Scientist: The target is a bacterial DUF2190 family protein, or possibly one domain of it: MAGDGQQFQASANINVSVFVKISGDNTVETAAADDGAIGIMHESAWDTPIPNANDTIAVPAGQSKRVYQATESCEVIVGAGGLAADDAVKPDANGHGVACVQGEVFSAICTQGAPVGGRAKVLVSAGTMA

The starting nanobody, numbered sequentially along its chain, is: EVQLVESGGGVVQPGGSLRLSCAASGSTESFIIMAWYRQAPGKQRELVALIANSGKIYSADSVKGRFTISRVNAKDTVYLQMNSLRPEDTALYYCYMLERRYDDDFHYWGQGTLVTVSS

Structure prediction before any mutation:
Amino acid sequence: MAGDGQQFQASANINVSVFVKISGDNTVETAAADDGAIGIMHESAWDTPIPNANDTIAVPAGQSKRVYQATESCEVIVGAGGLAADDAVKPDANGHGVACVQGEVFSAICTQGAPVGGRAKVLVSAGTMA
Amino acid sequence: EVQLVESGGGVVQPGGSLRLSCAASGSTESFIIMAWYRQAPGKQRELVALIANSGKIYSADSVKGRFTISRVNAKDTVYLQMNSLRPEDTALYYCYMLERRYDDDFHYWGQGTLVTVSS
């Protein structure tokens, strides 16, 4: 069964709907470009947001929040180039989703695309782009 | 209520072949993803192969060239042809389907079919 409600502690501030990777025991950080991610940070804001939507903090450093893991569907903020349905998706430098090219590790599959800066629907699933 | 029924698992020798099948029953609209996952004892569940409604396919590196996923949309059925089986392919294989109805996504899992590859 996909884990529902499992929370991870943030080692730094993590924005909503970005890819995250393990940074310690039960601890995550925003994934960097081309990282293999364990999942995607939950979309709910920690506090009422003041900055623009893509800078919204989901979890501040030291606090815990739910991460969508393998086999769960969620949204990811879309990076450069946009995403289309059926794209294999990897993180960029900000943990936003961008399309993979051949040979790259993906951490999600896009199920509904979006333009740059939007939110795409994805299925969290890891593999290597053929 | 949608139910997925897997079949085709069994015991084979290394180098053998098996064909897994999984059919959805019940009232359904459209499956945008069909996939096979597997879980060996003591390991995490991993993607084996995935086929999107567009026909686009993703496979794990460990099975490329040996396993082929296919789907028949008229029957809501997904298949996994497994050739050149190795002992490390021994696992419980789960069928997965993602259905989208308007704005809602529905996830379905089979109960699993065991594949054992023993020398």
């Amino acid at each position: 069964m996909a884990g529902d409600g499992q929370q991870f502690q943030a080692s730094a501030n993590i924005n909503v709907s970005v890819f995250v990777k393990i940074s310690g025991d039960n601890t995550v950080e925003t994934a960097a470009a081309d990282d293999g991610a364990i999942g995607i940070m939950h979309e709910s804001a920690w506090d009422t947001p003041i900055p623009n939507a893509n800078d919204t903090i989901a979890v501040p450093a030291g606090q815990s929040k739910r991460v969508y893991q393998a086999t769960e569907s969620c949204e990811v903020i879309v990076g450069a180039g946009g995403l289309a349905a059926d794209d294999a998706v990897k993180p960029d430098a900000n943990g936003h989703g961008v399309a993979c090219v051949q040979g790259e590790v993906f951490s999600a599959i896009c199920t509904q695309g979006a333009p740059v800066g939007g939110r795409a629907k994805v299925l969290v699933s890891a593999g290597t782009m053929a | 209520e949608v139910q997925l029924v897997e079949s085709g698992g069994g015991v084979v020798q290394p180098g053998g072949s098996l064909r897994l099948s999984c059919a959805a029953s019940g009232s359904t609209e459209s499956f945008i993803i069909m996939a096979w996952y597997r879980q060996a004892p003591g390991k995490q569940r991993e993607l084996v192969a995935l086929i999107a409604n567009s026909g686009k396919i993703y496979s794990a590196d460990s099975v490329k060239g040996r396993f082929t996923i296919s789907r028949v949309n008229a029957k809501d059925t997904v298949y996994l042809q497994m050739n050149s089986l190795r002992p490390e392919d021994t696992a419980l294989y789960y069928c997965y389907m993602l259905e989208r109805r308007y704005d809602d996504d529905f996830h379905y899992w089979g109960q699993g079919t065991l594949v054992t590859v023993s020398s």

How does it sit?

Colleague: All structures and binding effects here come from computation, not measurement. The binder lies mainly against the target's strands. In CDR2, Tyr58 rests on target Ala88, Phe106, Ile109 and Met129, while Ala52, Ser54 and Lys56 meet target Asp86. Ile32 in CDR1 and Arg100 in CDR3 reach target Thr111, and framework residues Tyr37 and Trp109 cover target Thr71.

Scientist: With p.Arg100Leu, does the binder become less sticky?

Colleague: Yes, it is predicted to be less sticky. Arginine hydrogen-bonds to target Thr111, including its backbone, despite the like charge of target Lys121 nearby. Leucine makes no lasting contact, so those bonds probably outweigh the repulsion.

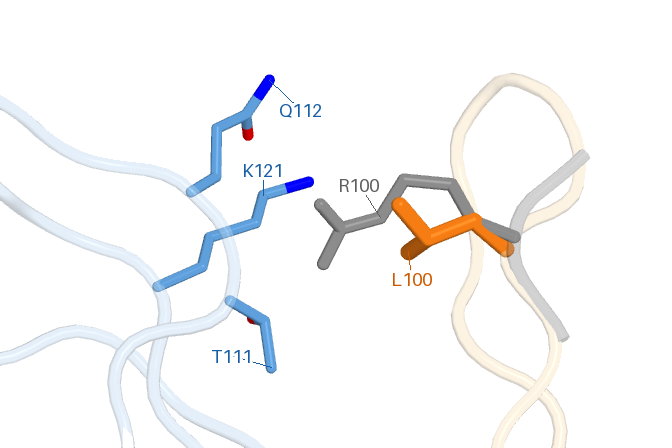
Substitution p.Arg100Leu near target Thr111, Gln112 and Lys121, with the old side chain gray, the new orange and target residues blue. Dashes in these pictures mark polar contacts in a single prediction; only those that persist from model to model count as bonds in the text.

Scientist: Does p.Tyr58Leu improve on the baseline, our best design so far?

Colleague: No, predicted binding declines. Leucine still touches target Ala88 and Ile109, but gives up Phe106, Met129 and tyrosine's hydrogen bonds to the Asp86 and Ala88 backbone. It may be too small for this hydrophobic patch.

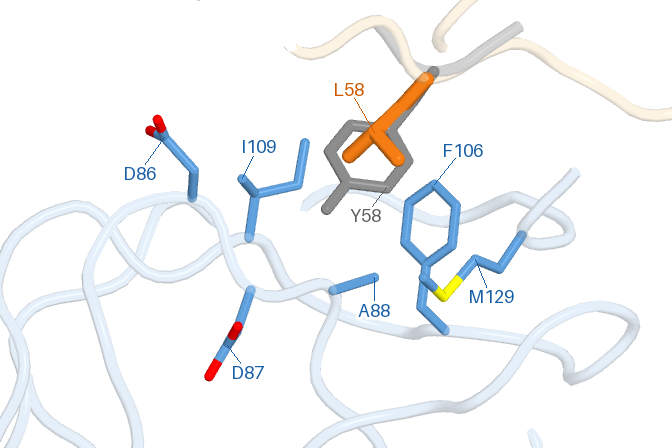
Substitution p.Tyr58Leu near target Asp86, Ala88, Phe106, Ile109 and Met129.

Scientist: How would p.Arg100His with p.His107Ser, both in CDR3, change engagement?

Colleague: They weaken modelled engagement. His100 only grazes target Gln112 and Lys121, leaving Thr111 behind, and Ser107 loses histidine's hydrogen bond to target Ser73. Either loss could matter.

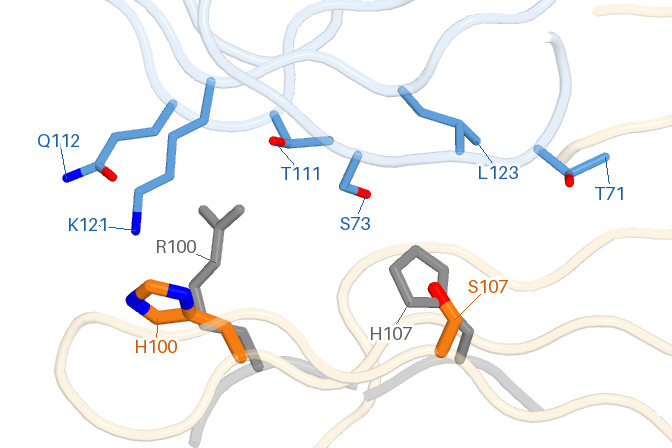
Substitutions p.Arg100His and p.His107Ser near target Thr71, Ser73, Thr111, Gln112 and Lys121.

Scientist: Is the mutant with p.Ile33Leu in CDR1 and p.Leu50Trp in CDR2 less sticky?

Colleague: Yes, far less, by prediction. Both original residues brush target Ile109 and Leu123, and the mutant has no reliable placement. Bulky tryptophan might crowd the interface, but its effect cannot be separated from leucine's.

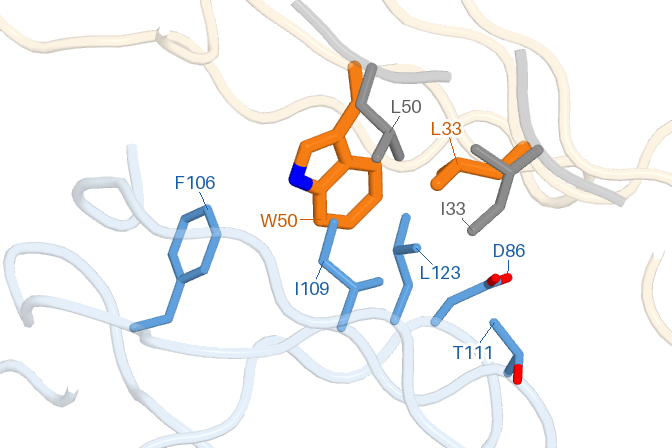
Substitutions p.Ile33Leu and p.Leu50Trp near target Ile109, Thr111 and Leu123.

Scientist: Does p.Ile32Val with p.Ile33Val improve binding?

Colleague: No, predicted binding falls sharply. Ile32 originally rests against target Thr111, which Ile33 just skims. With both shortened, no convincing arrangement emerges, so there are no new contacts to interpret.

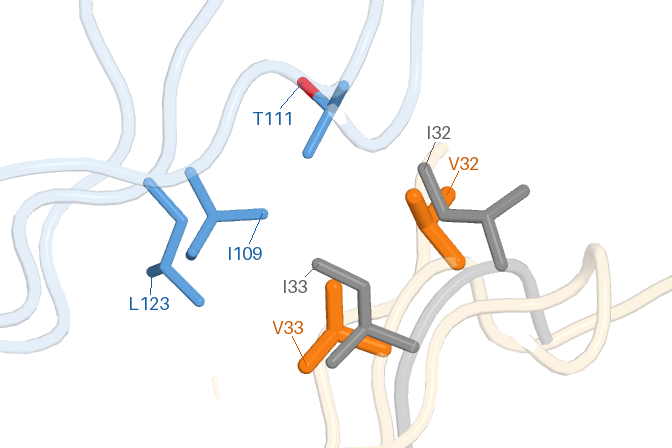
Substitutions p.Ile32Val and p.Ile33Val near target Ile109, Thr111 and Leu123.

Scientist: What do p.Tyr96Phe and p.Arg100Tyr do to engagement?

Colleague: They weaken it in the model. Phe96, in CDR3, keeps tyrosine's contact with target Leu123. Tyr100 trades target Thr111 for a hydrogen bond and packing with Gln112, and binder His107 loses its bond to target Ser73. Leaving Thr111 is again a plausible cost.

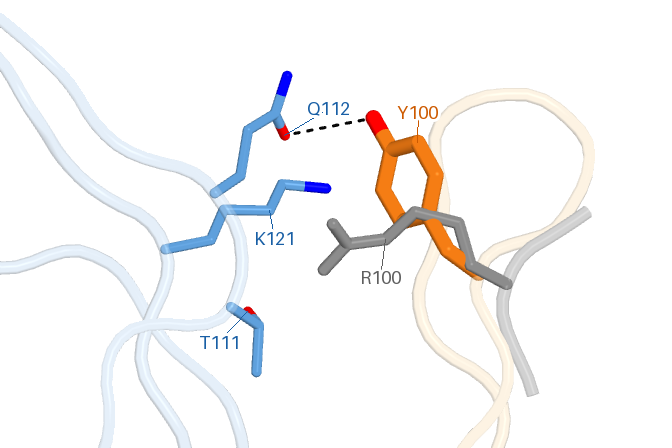
Substitution p.Arg100Tyr near target Thr111, Gln112 and Lys121.

Scientist: With p.Tyr58Arg and, in CDR3, p.Asp105Thr, is the binder less sticky?

Colleague: Yes, it is expected to be much less sticky, and its position becomes uncertain. Asp105 only grazes target Ser73 and Lys121, whereas Tyr58 covers the hydrophobic patch. A charge there may be costly, though neither substitution is isolated.

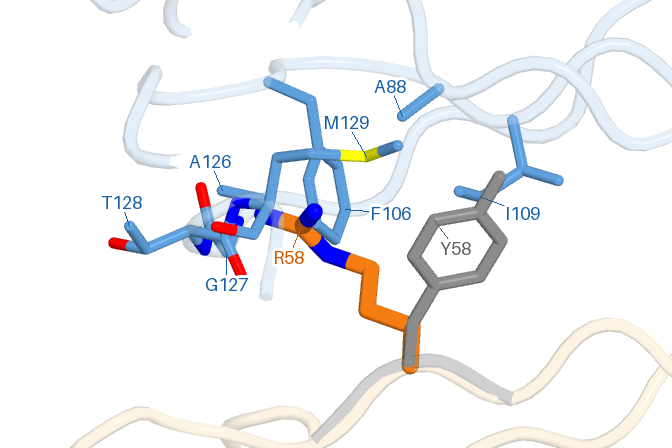
Substitution p.Tyr58Arg, laid onto the earlier design's pose, near target Ala88, Phe106, Ile109 and Met129.

Scientist: Does p.Phe106His, in the binder's CDR3, improve binding?

Colleague: No, computed binding declines. Neither side chain touches the target consistently, so the contacts do not explain it.

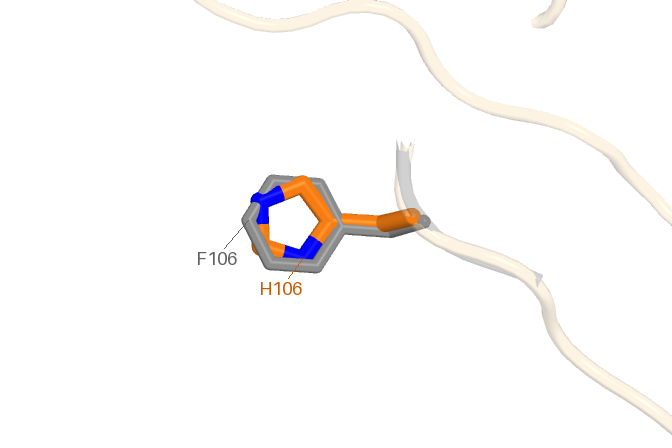
Substitution p.Phe106His in the binder, with no target residue close enough to draw.

Scientist: How would p.Ala52Leu with p.His107Ser change engagement?

Colleague: They strengthen predicted engagement, and this mutant becomes the baseline. Leu52 keeps alanine's contact with target Asp86 and also reaches hydrophobic Ile109. Ser107 gives up the hydrogen bond to target Ser73, but binder Asp105 now makes one, and binder Ile33 settles against target Thr111. Leucine's reach may help, although the credit belongs to the pair.

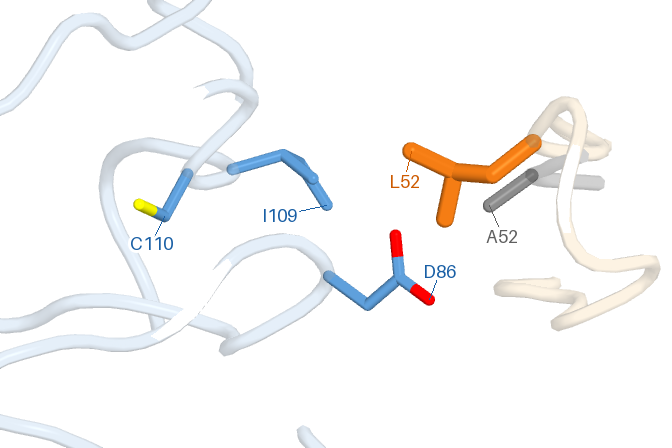
Substitution p.Ala52Leu near target Asp86, Ile109 and Cys110.

Scientist: Do p.Ile32Met and, in CDR3, p.Leu98Val make that baseline less sticky?

Colleague: Yes, far less in the prediction. Ile32 lies against target Thr111 and Leu98 brushes target Ser73, but the mutant cannot be placed with confidence. Both mutants altering Ile32 fare this way, hinting that its shape matters, though each carries another substitution.

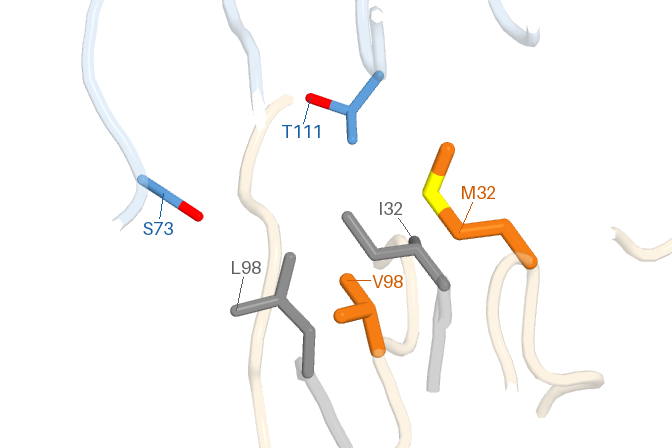
Substitutions p.Ile32Met and p.Leu98Val near target Ser73 and Thr111.

Scientist: Does p.Ile33Val alone improve binding?

Colleague: Yes, predicted binding improves, and valine is carried forward. It releases target Thr111 but keeps Leu123, while binder Leu50, Lys56 and Leu98 gain contact with target Ile109, Asp86 and Ser73, respectively. A smaller side chain may let its neighbours sit closer. The earlier double-valine result may therefore reflect p.Ile32Val, though the baseline differs too.

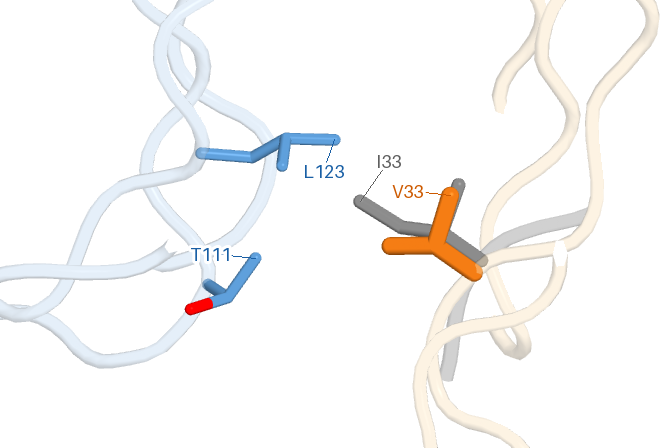
Substitution p.Ile33Val near target Thr111 and Leu123.

Scientist: How would p.Tyr58Leu change engagement on this baseline?

Colleague: It greatly weakens modelled engagement. Leucine touches target Phe106 and Ile109 but loses Ala88 and tyrosine's backbone hydrogen bonds. Binder Lys56 gains a bond to the target's Asp86 backbone, apparently without making up the difference.

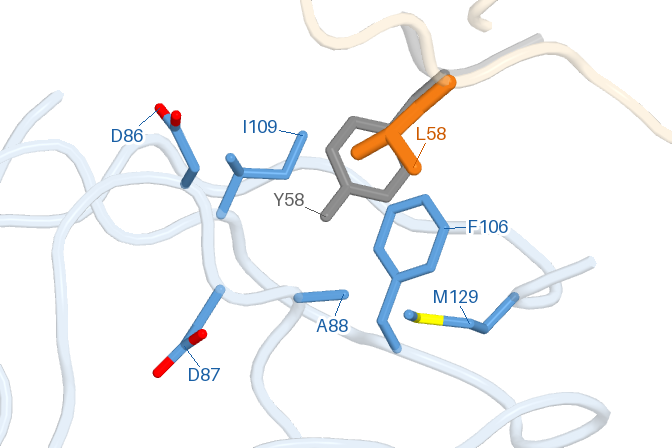
Substitution p.Tyr58Leu near target Asp86, Ala88, Phe106 and Ile109.

Scientist: With p.Leu50Phe and, in CDR3, p.Asp103Thr, is the binder less sticky?

Colleague: Yes, it is predicted to be. Phe50 still meets target Ile109, and Thr103 keeps the hydrogen bond from its own backbone to target Lys121. Binder Tyr58 loses its bond to target Ala88. Extra bulk at 50, or removing a negative charge beside that lysine, could be responsible.

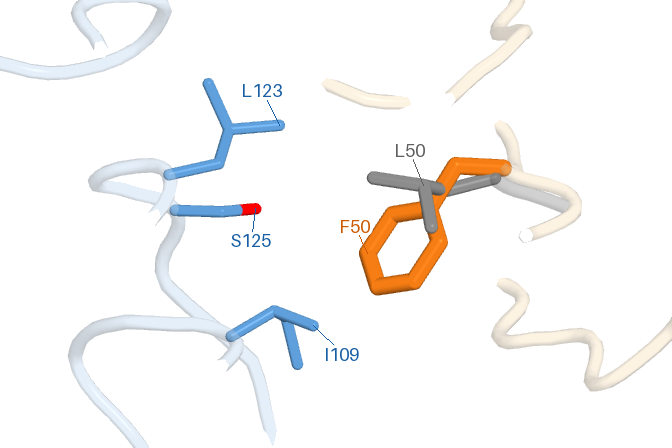
Substitution p.Leu50Phe near target Ile109, Leu123 and Ser125.

Scientist: Does p.Tyr58Phe with p.Tyr96Trp improve binding?

Colleague: Yes, computed binding improves, and both join the baseline. Phe58 loses tyrosine's hydrogen bonds but still covers target Ala88, Phe106 and Ile109, while binder Lys56 bonds to the target's Asp86 backbone. Trp96 keeps target Leu123 and replaces a hydrogen bond to the Thr71 backbone with packing against that residue. Neither substitution is isolated, but set beside the leucine mutants, this suggests the ring at 58 matters more than its hydroxyl.

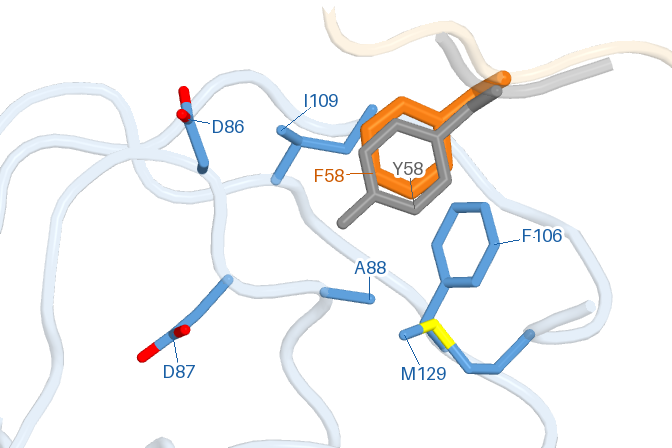
Substitution p.Tyr58Phe near target Asp86, Ala88, Phe106 and Ile109.

Scientist: How would p.Leu52Phe change engagement?

Colleague: It sharply weakens predicted engagement, so leucine stays. The ring adds target Thr111 to Asp86 and Ile109, and binder Lys56 gains a salt bridge with target Asp86. But binder Ile32, Val33 and Leu50 lose their packing on target Thr111, Leu123 and Ile109, respectively. The ring seems to wedge its neighbours away.

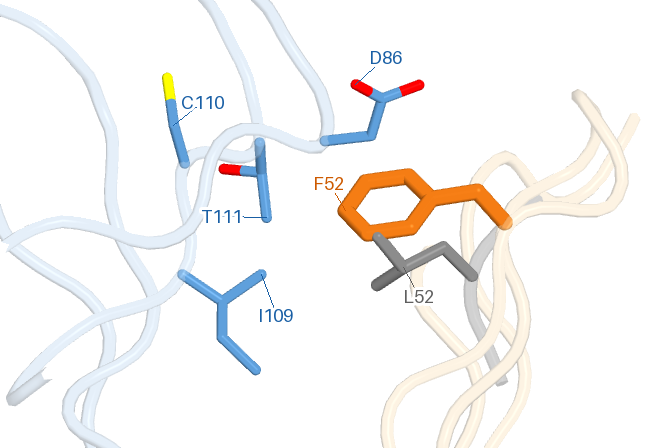
Substitution p.Leu52Phe near target Asp86, Ile109 and Thr111.

Scientist: Which design is best overall?

Colleague: The one carrying p.Ile33Val, p.Ala52Leu, p.Tyr58Phe, p.Tyr96Trp and p.His107Ser. It is predicted to bind far better than the start, with a confidently modelled interface.

Its sequence is: EVQLVESGGGVVQPGGSLRLSCAASGSTESFIVMAWYRQAPGKQRELVALILNSGKIFSADSVKGRFTISRVNAKDTVYLQMNSLRPEDTALYYCWMLERRYDDDFSYWGQGTLVTVSS

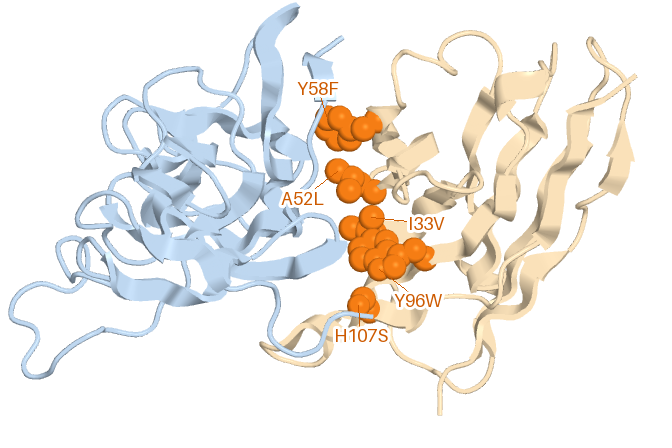
The whole final complex, with the target pale blue, the binder pale orange and side chains that differ from the start as orange spheres.

Scientist: What does this target want from a binder?

Colleague: The predictions favor an aromatic ring at binder position 58, over target Ala88, Phe106 and Ile109, with leucines at 50 and 52 also meeting Ile109. They favor Ile32 against target Thr111, the smaller Val33 against Leu123, and Trp96 spanning target Thr71 and Leu123, although tryptophan's benefit appears only alongside Phe58.

Around that packing, the best design has Arg100 hydrogen-bonding to target Thr111, Ser54 and Lys56 to Asp86, and Asp105 to Ser73, while Asp103 forms a salt bridge with target Lys121.

The predictions argue against leucine at 58, phenylalanine at 52, replacing Arg100, and histidine in place of the binder's Phe106. From paired substitutions only, they also caution against a charge at 58, aromatic bulk at 50 and changing Ile32. Side chains that fit without displacing their neighbours appear to suit this surface best.